Minibinder design against a bacterial DUF4258 domain-containing protein

Target sequence: MNLEQVQELVREGKYFYYTHALTEAKKDGVEPEDIIAVILTGEIIEEYPERKRLLIYGRMANNLPLHVVCDYSAESLVIIPTVYIPDRRLWVRFRIRKPLRGEGRK

Starting binder, 75 residues: MSEFERELLAFRRVIKGYLKNGQEKEALAELLEHQAEVMRLIREGTEEEAEEAARLGNARAEEFHRLLREDEENQ

A model of the two together, with the target as the first chain:
């Protein structure tokens, strides 16, 4: 399933949040409306085809970045298992995953 | 009043009851039981059953977090 197909399902209201996703969002002051807006306006930055998942990046109205995992295994609706504000120490421009860096790296 | 509205109001009353009594863990358990049934319907139900279950499940989760916020503000 590609991004446009995921976005179409979400526009039709065909999605379901895991409780964990909303719990994490609440800790970060992220509202459900922010999550949906990021899916509808964002871009795919990683793909996990073996688990039928996409990682979407976008900017919320307050200009903070958001990462939203979309699970398309059900085909008729999108499951949203995980949402988080990406840590800039782990991501280049919040899009490209950095290698793990420890103190005293070679 | 629609079935959707009845289910959501019933859920709201149960959660408010638990929170009023300081039973936050019981409130969460109530939500998780509902959300597990939603996931079952998504996997095993018709497309129509899955869509309706998901809509109600999202509404319950949003209401739960709203009620938690209200409870914290009243303390």
């Amino acid at each position: 399933m590609n991004l446009e197909q995921v976005q179409e399902l979400v526009r039709e209201g065909k999605y379901f949040y895991y409780t964990h996703a909303l719990t994490e969002a609440k800790k970060d002051g992220v509202e459900p409306e922010d999550i949906i807006a990021v899916i509808l306006t964002g871009e795919i930055i990683e793909e996990y085809p073996e688990r039928k998942r996409l990682l979407i990046y976008g900017r919320m109205a307050n200009n903070l970045p958001l990462h939203v995992v979309c699970d398309y295994s059900a085909e008729s609706l999108v499951i949203i298992p995980t949402v988080y504000i990406p840590d800039r120490r782990l991501w280049v421009r919040f899009r490209i995953r950095k290698p793990l860096r420890g103190e005293g790296r070679k | 009043m629609s079935e959707f509205e009845r289910e959501l109001l019933a859920f709201r009353r149960v959660i408010k009851g638990y929170l009023k009594n300081g039973q936050e863990k019981e409130a969460l358990a109530e939500l998780l039981e509902h959300q597990a049934e939603v996931m079952r319907l998504i996997r095993e139900g018709t497309e129509e059953e899955a869509e309706e279950a998901a809509r109600l499940g999202n509404a319950r989760a949003e209401e739960f977090h709203r009620l938690l916020r209200e409870d914290e503000e009243n303390q």

The site on the DUF4258 protein combined a strand (Y15, F16, Y17), the loop residues flanking it (K14, Y18) and a helix (T19, L22, T23, K26), with E31, P32, S76 and L77 around the edges. All structures and outcomes here were computed, and none rests on a binding measurement.

The starting binder used its second and third helices. On helix 2, Q35, V38, M39 and I42 gathered around target F16, while L32 touched target T19. On helix 3, A54 also met target F16, and N58 hydrogen-bonded to the backbone of target Y15 and Y17. Binder E47 lay against target S76, E62 against target P32, and H65 against target L22 and T23. Salt bridges joined binder E51 to target K14 and binder R69 to target E31.

Substitutions always refer to the binder. Each variant was made from, and compared with, the best design at that point, called the working design.

Variant 1. E62R probably impaired binding. Arginine kept the contact that glutamate had made with target P32, while nearby binder H65 gained P32 and lost target T23. The charge reversal may have nudged helix 3 off the target's helix without supplying a new partner. The starting binder remained the working design.

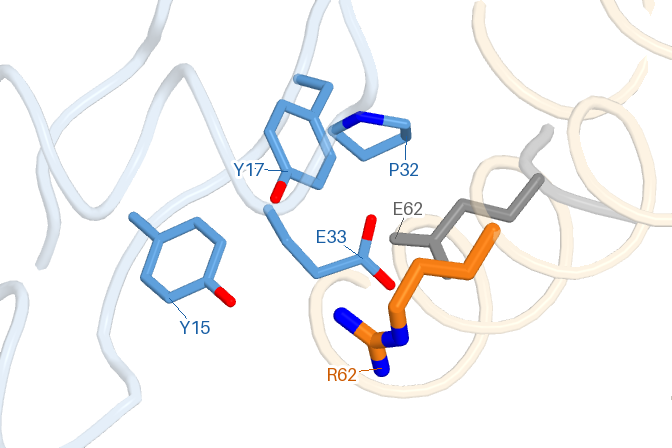
E62R near target Y15, Y17, P32 and E33, with the old side chain in gray, the new one in orange and target residues in blue. Here and below, any dashes link polar atoms that lie close in one sampled model; the text follows the consensus of the predictions, so the two can differ.

Variant 2. The E47V variant's predicted affinity for the target decreased sharply. Binder E47, early in helix 3, had rested against target S76; with valine, the complex could not be modelled reliably. A branched, nonpolar side chain may suit this polar loop residue poorly, although so modest a contact hardly explains the size of the loss.

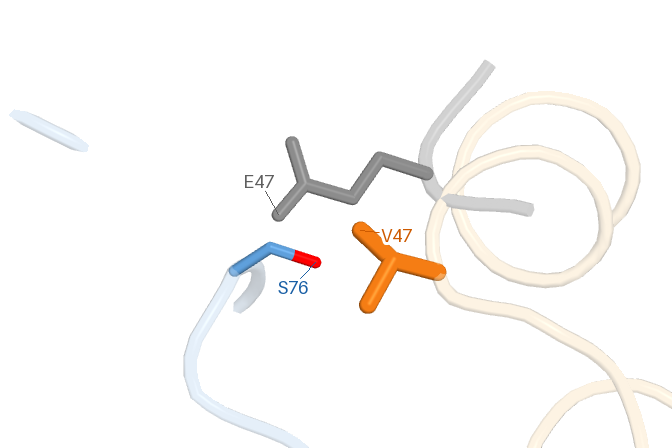
E47V beside target S76.

Variant 3. Introducing A50R and N58F into helix 3 greatly lowered the binder's predicted affinity. No dependable binding arrangement emerged. Binder A50 had only grazed target L77, whereas N58 had hydrogen-bonded to the backbone of target Y15 and Y17. Phenylalanine cannot make those bonds, which offers a likely cause, but this pair did not separate the two effects.

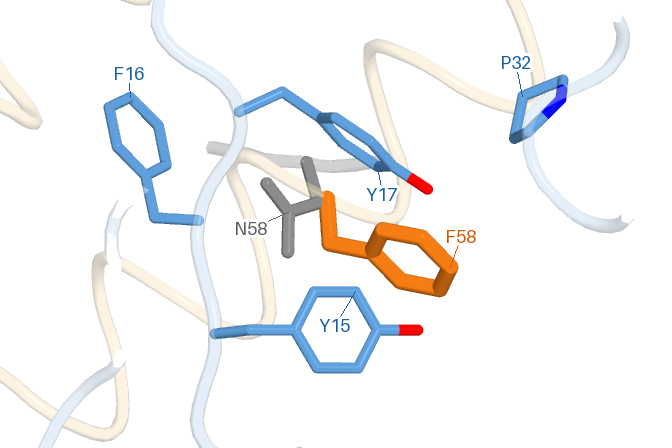
N58F with target Y15, F16, Y17 and P32.

Variant 4. Predicted affinity for the A54M, N58M variant went far down. Both original residues had touched target F16, and the variant's position on the target was uncertain. Methionine lacks the amide with which binder N58 engaged the strand's backbone, though a contribution from position 54 could not be excluded.

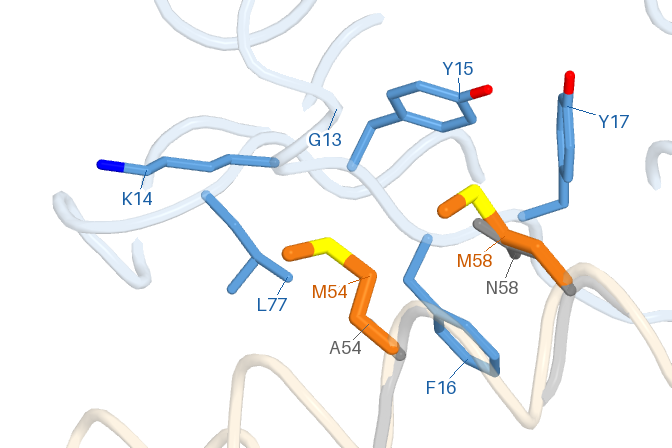
N58M and A54M, laid onto the earlier design's pose, along target G13 to Y17 and L77.

Variant 5. R69I probably impaired binding severely. It removed the salt bridge from late in helix 3 to target E31, and the model no longer placed the binder with confidence. At this stage the interface may have depended on that charge pair, which isoleucine cannot form.

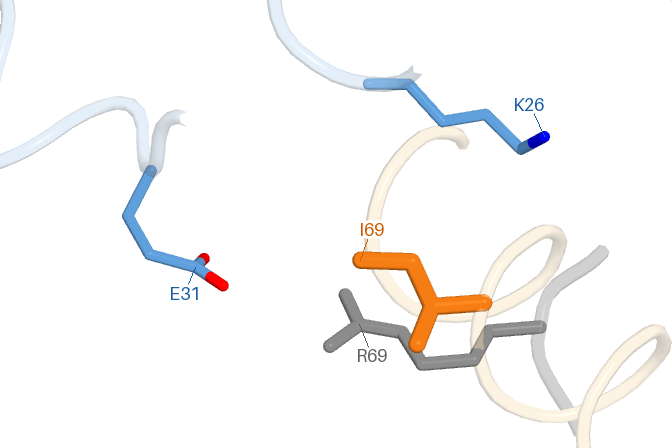
R69I near target K26 and E31.

Variant 6. The A54Q, H65I variant's computed affinity decreased steeply. Binder A54 had contacted target F16 and H65 had lain against target L22 and T23, but the new contacts could not be determined. Burying a polar amide beside F16, or losing a flat ring against the target's helix, could each have been responsible.

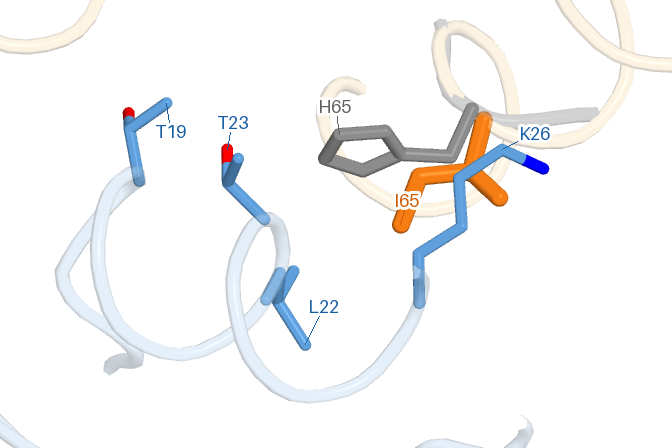
H65I, laid onto the earlier design's pose, with target T19, L22, T23 and K26.

Variant 7. Introducing I42T and E47D lowered the expected affinity by a wide margin. The prediction gave no trustworthy complex. Threonine offers less nonpolar surface than binder I42 had presented to target F16 and L77, and aspartate keeps the charge of E47 but has less reach toward target S76. Either shortening may have mattered.

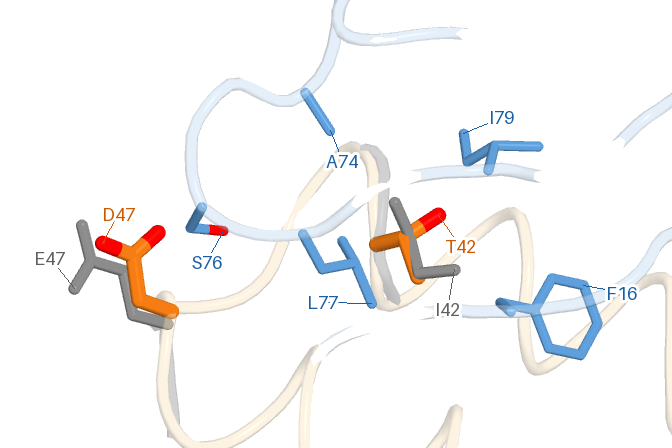
I42T and E47D, laid onto the earlier design's pose, near target F16, A74, S76, L77 and I79.

Variant 8. Predicted affinity for the Q35E variant went up greatly. Glutamate kept the contact between this helix 2 position and target F16, and added hydrogen bonds to the backbone and side chain of target T19. Binder L31 also came against T19. That threonine lies at the start of a helix, where free backbone NH groups welcome a negative charge, so the carboxylate probably acted as a cap. This variant became the working design.

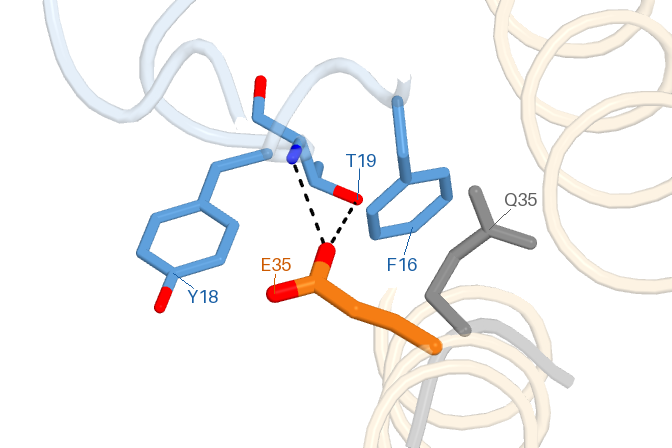
Q35E with target F16, Y18 and T19.

Variant 9. E35K probably impaired binding badly. The glutamate's hydrogen bonds to target T19 gave way to an unresolved binding mode. Lysine is positive and cannot accept hydrogen bonds, so the result fitted the idea that this helix end prefers an anionic acceptor. E35 stayed.

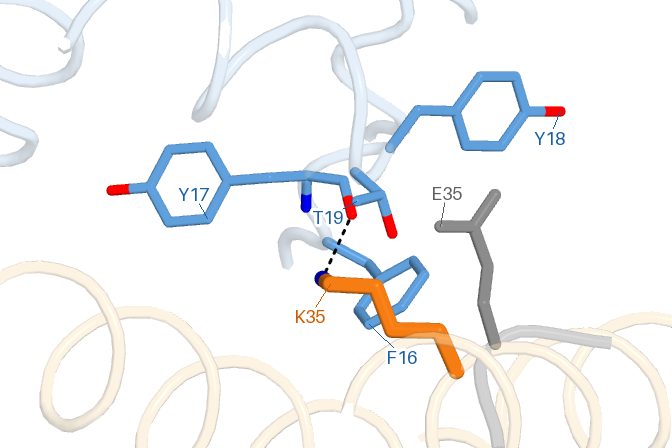
E35K beside target F16, Y17, Y18 and T19.

Variant 10. The H65F variant's predicted affinity increased. In the working design, the histidine had touched target L22, T23 and K26; phenylalanine kept these and also reached target T19. Farther along helix 3, binder L68 came against K26 and binder E72 formed a salt bridge with it. A larger, less polar ring probably suited the leucine and the nonpolar parts of the threonines and lysine. H65F was carried forward.

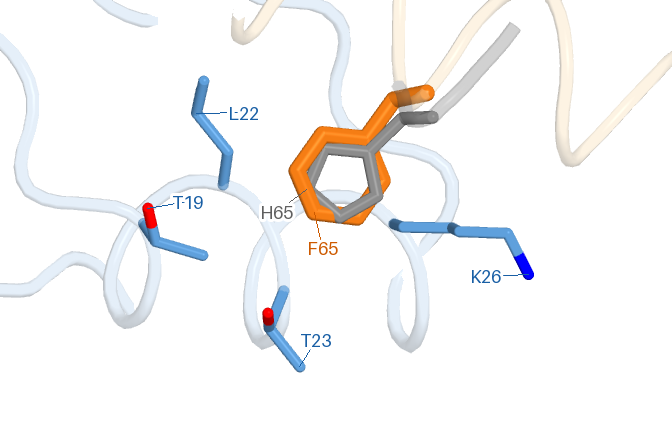
H65F against target T19, L22, T23 and K26.

Variant 11. Introducing M39K and E51I raised the binder's modelled affinity. On helix 2, methionine had contacted target F16, Y18 and I79, while lysine kept only Y18. On helix 3, isoleucine gave up the salt bridge to target K14 but still lay against that residue, perhaps along its hydrocarbon stem. Binder E35 fitted more closely to target T19. With several contacts lost, the gain had no clear structural explanation, and neither substitution could be credited alone. Both joined the working design.

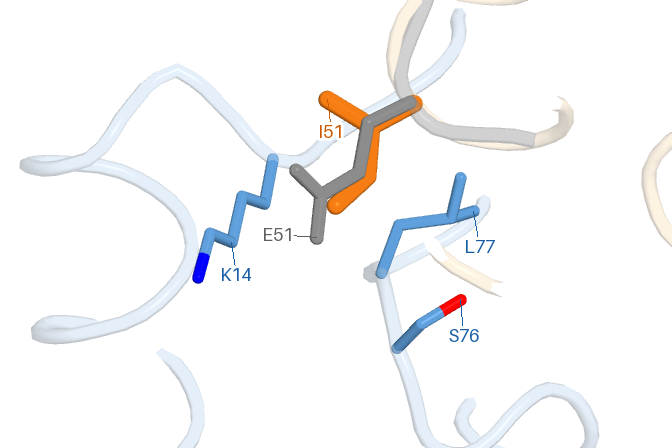
E51I with target K14, S76 and L77.

Variant 12. Predicted affinity for the A54Y variant stayed about the same. Alanine had touched only target F16, and tyrosine extended to target K14 and L77 as well. However, binder E35 lost its contact with target F16, as did E47 with target S76 and I51 with target K14. The ring apparently found room at its neighbours' expense, and A54 was retained.

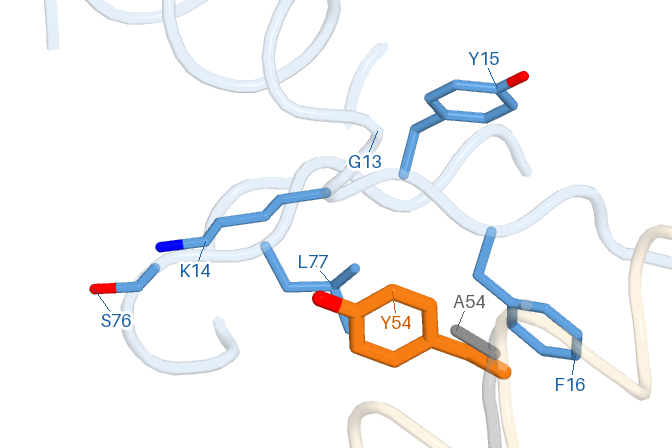
A54Y among target G13 to F16, S76 and L77.

Variant 13. V38R together with E47W probably caused a large loss of binding. Binder V38 had sat against target F16 and E47 against target S76, and the variant could not be positioned convincingly. Arginine would bring a long, charged chain into a nonpolar cluster, while tryptophan would replace an acid with a bulky ring. Their effects were not separable.

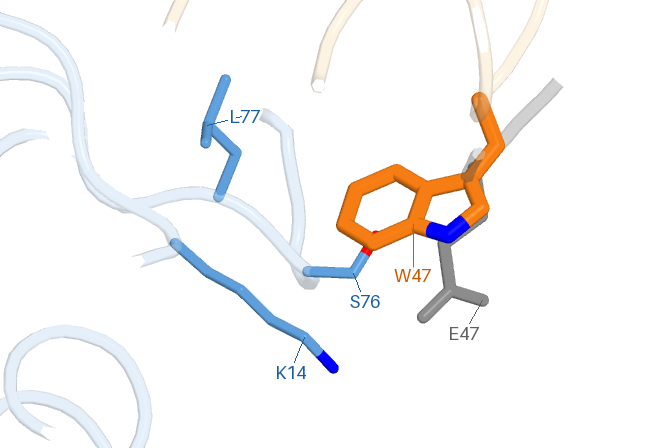
E47W near target K14, S76 and L77.

Variant 14. The R55L variant's predicted affinity was essentially maintained. The arginine on helix 3 had only brushed target G13, and leucine made no consistent contact. The position seemed too peripheral to matter, and the working design was unchanged.

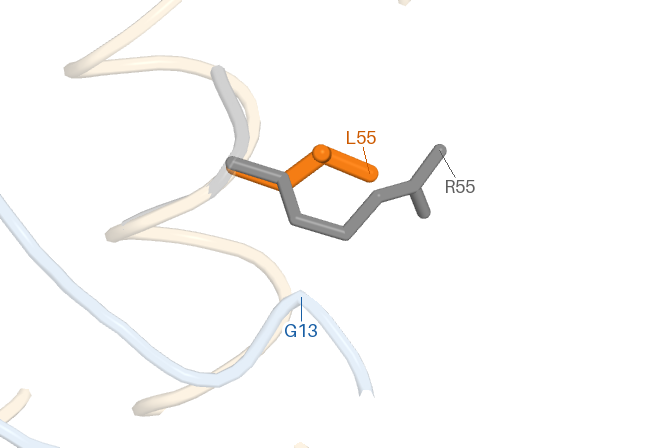
R55L near target G13.

Variant 15. Introducing R69I into the current working design kept its expected affinity about level. Binder R69 by now scarcely reached target E31, so there was no salt bridge to lose, unlike in variant 5. Isoleucine touched target K26, and binder F65 picked up a contact with target T19 that came and went between models. The substitutions accepted in the meantime had probably made the arginine dispensable. R69I was not adopted.

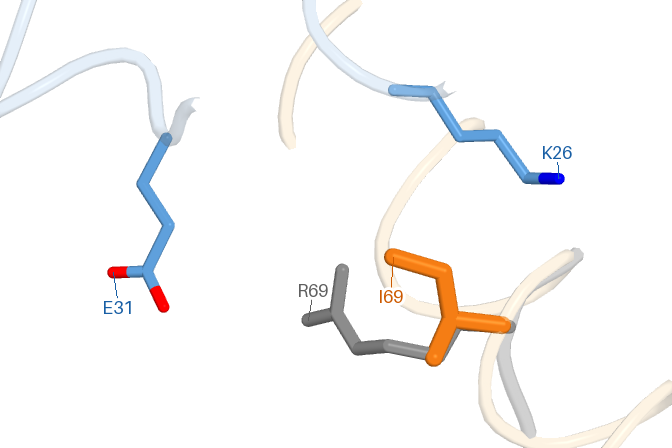
R69I with target K26 and E31.

Variant 16. Predicted affinity for the N58F variant went down sharply. The hydrogen bonds to the backbone of target Y15 and Y17 disappeared, and the ring lay against target Y17, L22 and P32 instead. Binder E62 lost target P32, and binder L68 and E72 both lost target K26. With N58F now isolated, it appeared that nonpolar contact could not replace an amide paired with the strand's edge, consistent with variants 3 and 4.

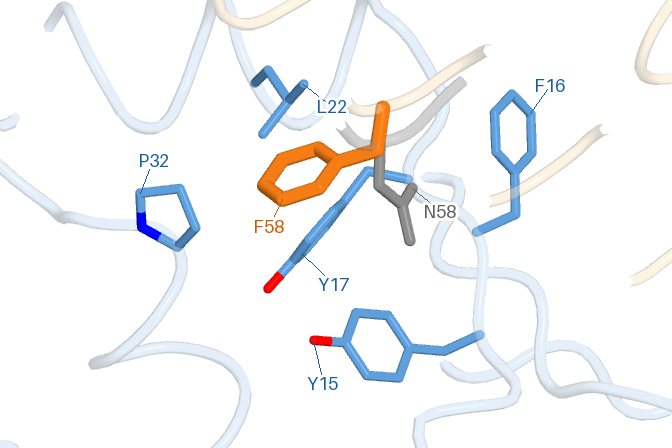
N58F among target Y15, F16, Y17, L22 and P32.

Variant 17. A54L combined with E72W probably impaired binding greatly. Leucine kept the alanine's contact with target F16 and added target Y15 and L77. Near the end of helix 3, tryptophan lost the salt bridge to target K26 and found no lasting partner. Since tyrosine had been tolerated at position 54, the lost charge pair was a plausible cause, but a poor fit of the branched leucine remained possible.

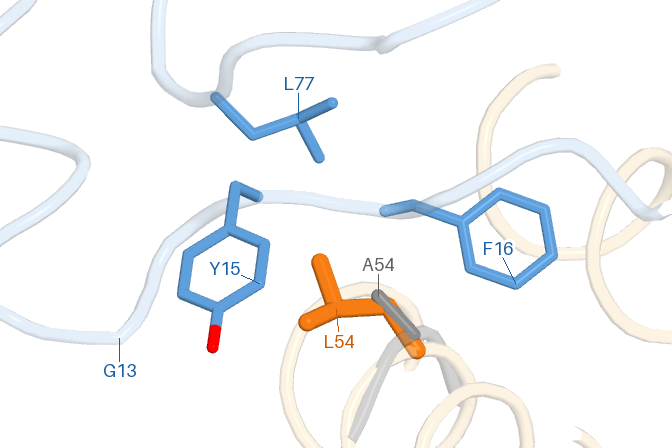
A54L with target G13, Y15, F16 and L77.

Variant 18. The L32E variant's computed affinity was roughly maintained. The leucine on helix 2 had leaned on target T19, which glutamate only skimmed. That contact seemed to contribute little, and a further acid may have had little to offer with binder E35 already engaging T19. L32 was kept.

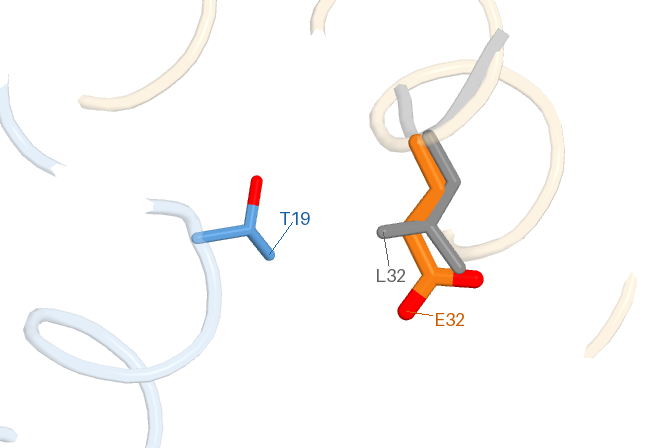
L32E beside target T19.

Variant 19. Introducing E35Q and I51E, both returns to starting residues, lowered predicted affinity considerably. Binder Q35 lost the hydrogen bonds to target T19, bonding instead to the backbone of target Y17 and touching target F16 and L22. Binder E51 contacted target K14 without restoring the salt bridge. Binder N58 lost its bond to target Y17 and its contact with F16, and binder F65 left target T23. New contacts from binder E24 and L28 to target K26, including an E24 salt bridge, suggested that the binder had shifted. Variant 8 made the loss of E35 the likelier cause, though I51E may have contributed.

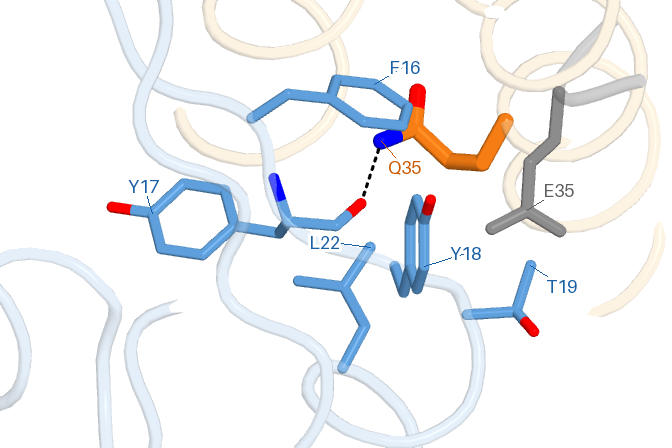
E35Q with target F16, Y17, Y18, T19 and L22.

The best design overall was variant 11, carrying Q35E, M39K, E51I and H65F. It was predicted to bind far better than the starting binder, with a confidently modelled interface.

Final binder: MSEFERELLAFRRVIKGYLKNGQEKEALAELLEHEAEVKRLIREGTEEEAIEAARLGNARAEEFFRLLREDEENQ

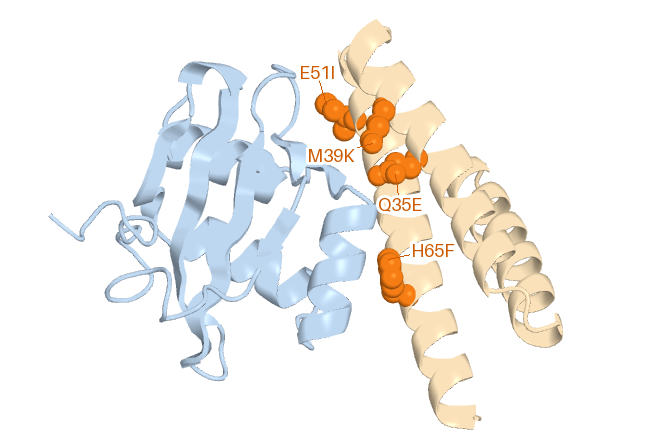
The final complex, with the target in pale blue, the binder in pale orange and the side chains that differ from the start as orange spheres.

The predictions favored a binder that satisfied the target's exposed backbone: glutamate at position 35 for the helix start at target T19, and asparagine at 58 for the strand at target Y15 and Y17. Around target F16 they favored keeping the nonpolar binder residues V38, I42 and A54, although changes at 38 and 42 were tested only in pairs, and tyrosine at 54 was tolerated without benefit. Phenylalanine at binder position 65 suited target L22, T23 and K26, with binder L68 and E72 alongside K26. Binder K39 and I51, against target Y18 and K14, were favored as a pair.

The changes to avoid, on these predictions, were lysine or a return to glutamine at binder position 35, nonpolar residues at 58, arginine at 62, and replacement of E47 beside target S76, since every variant altered there fared much worse. Binder positions 32 and 55 were tolerant of the substitutions tried, while 69 gave up its arginine without predicted cost only after the rest of the interface had improved.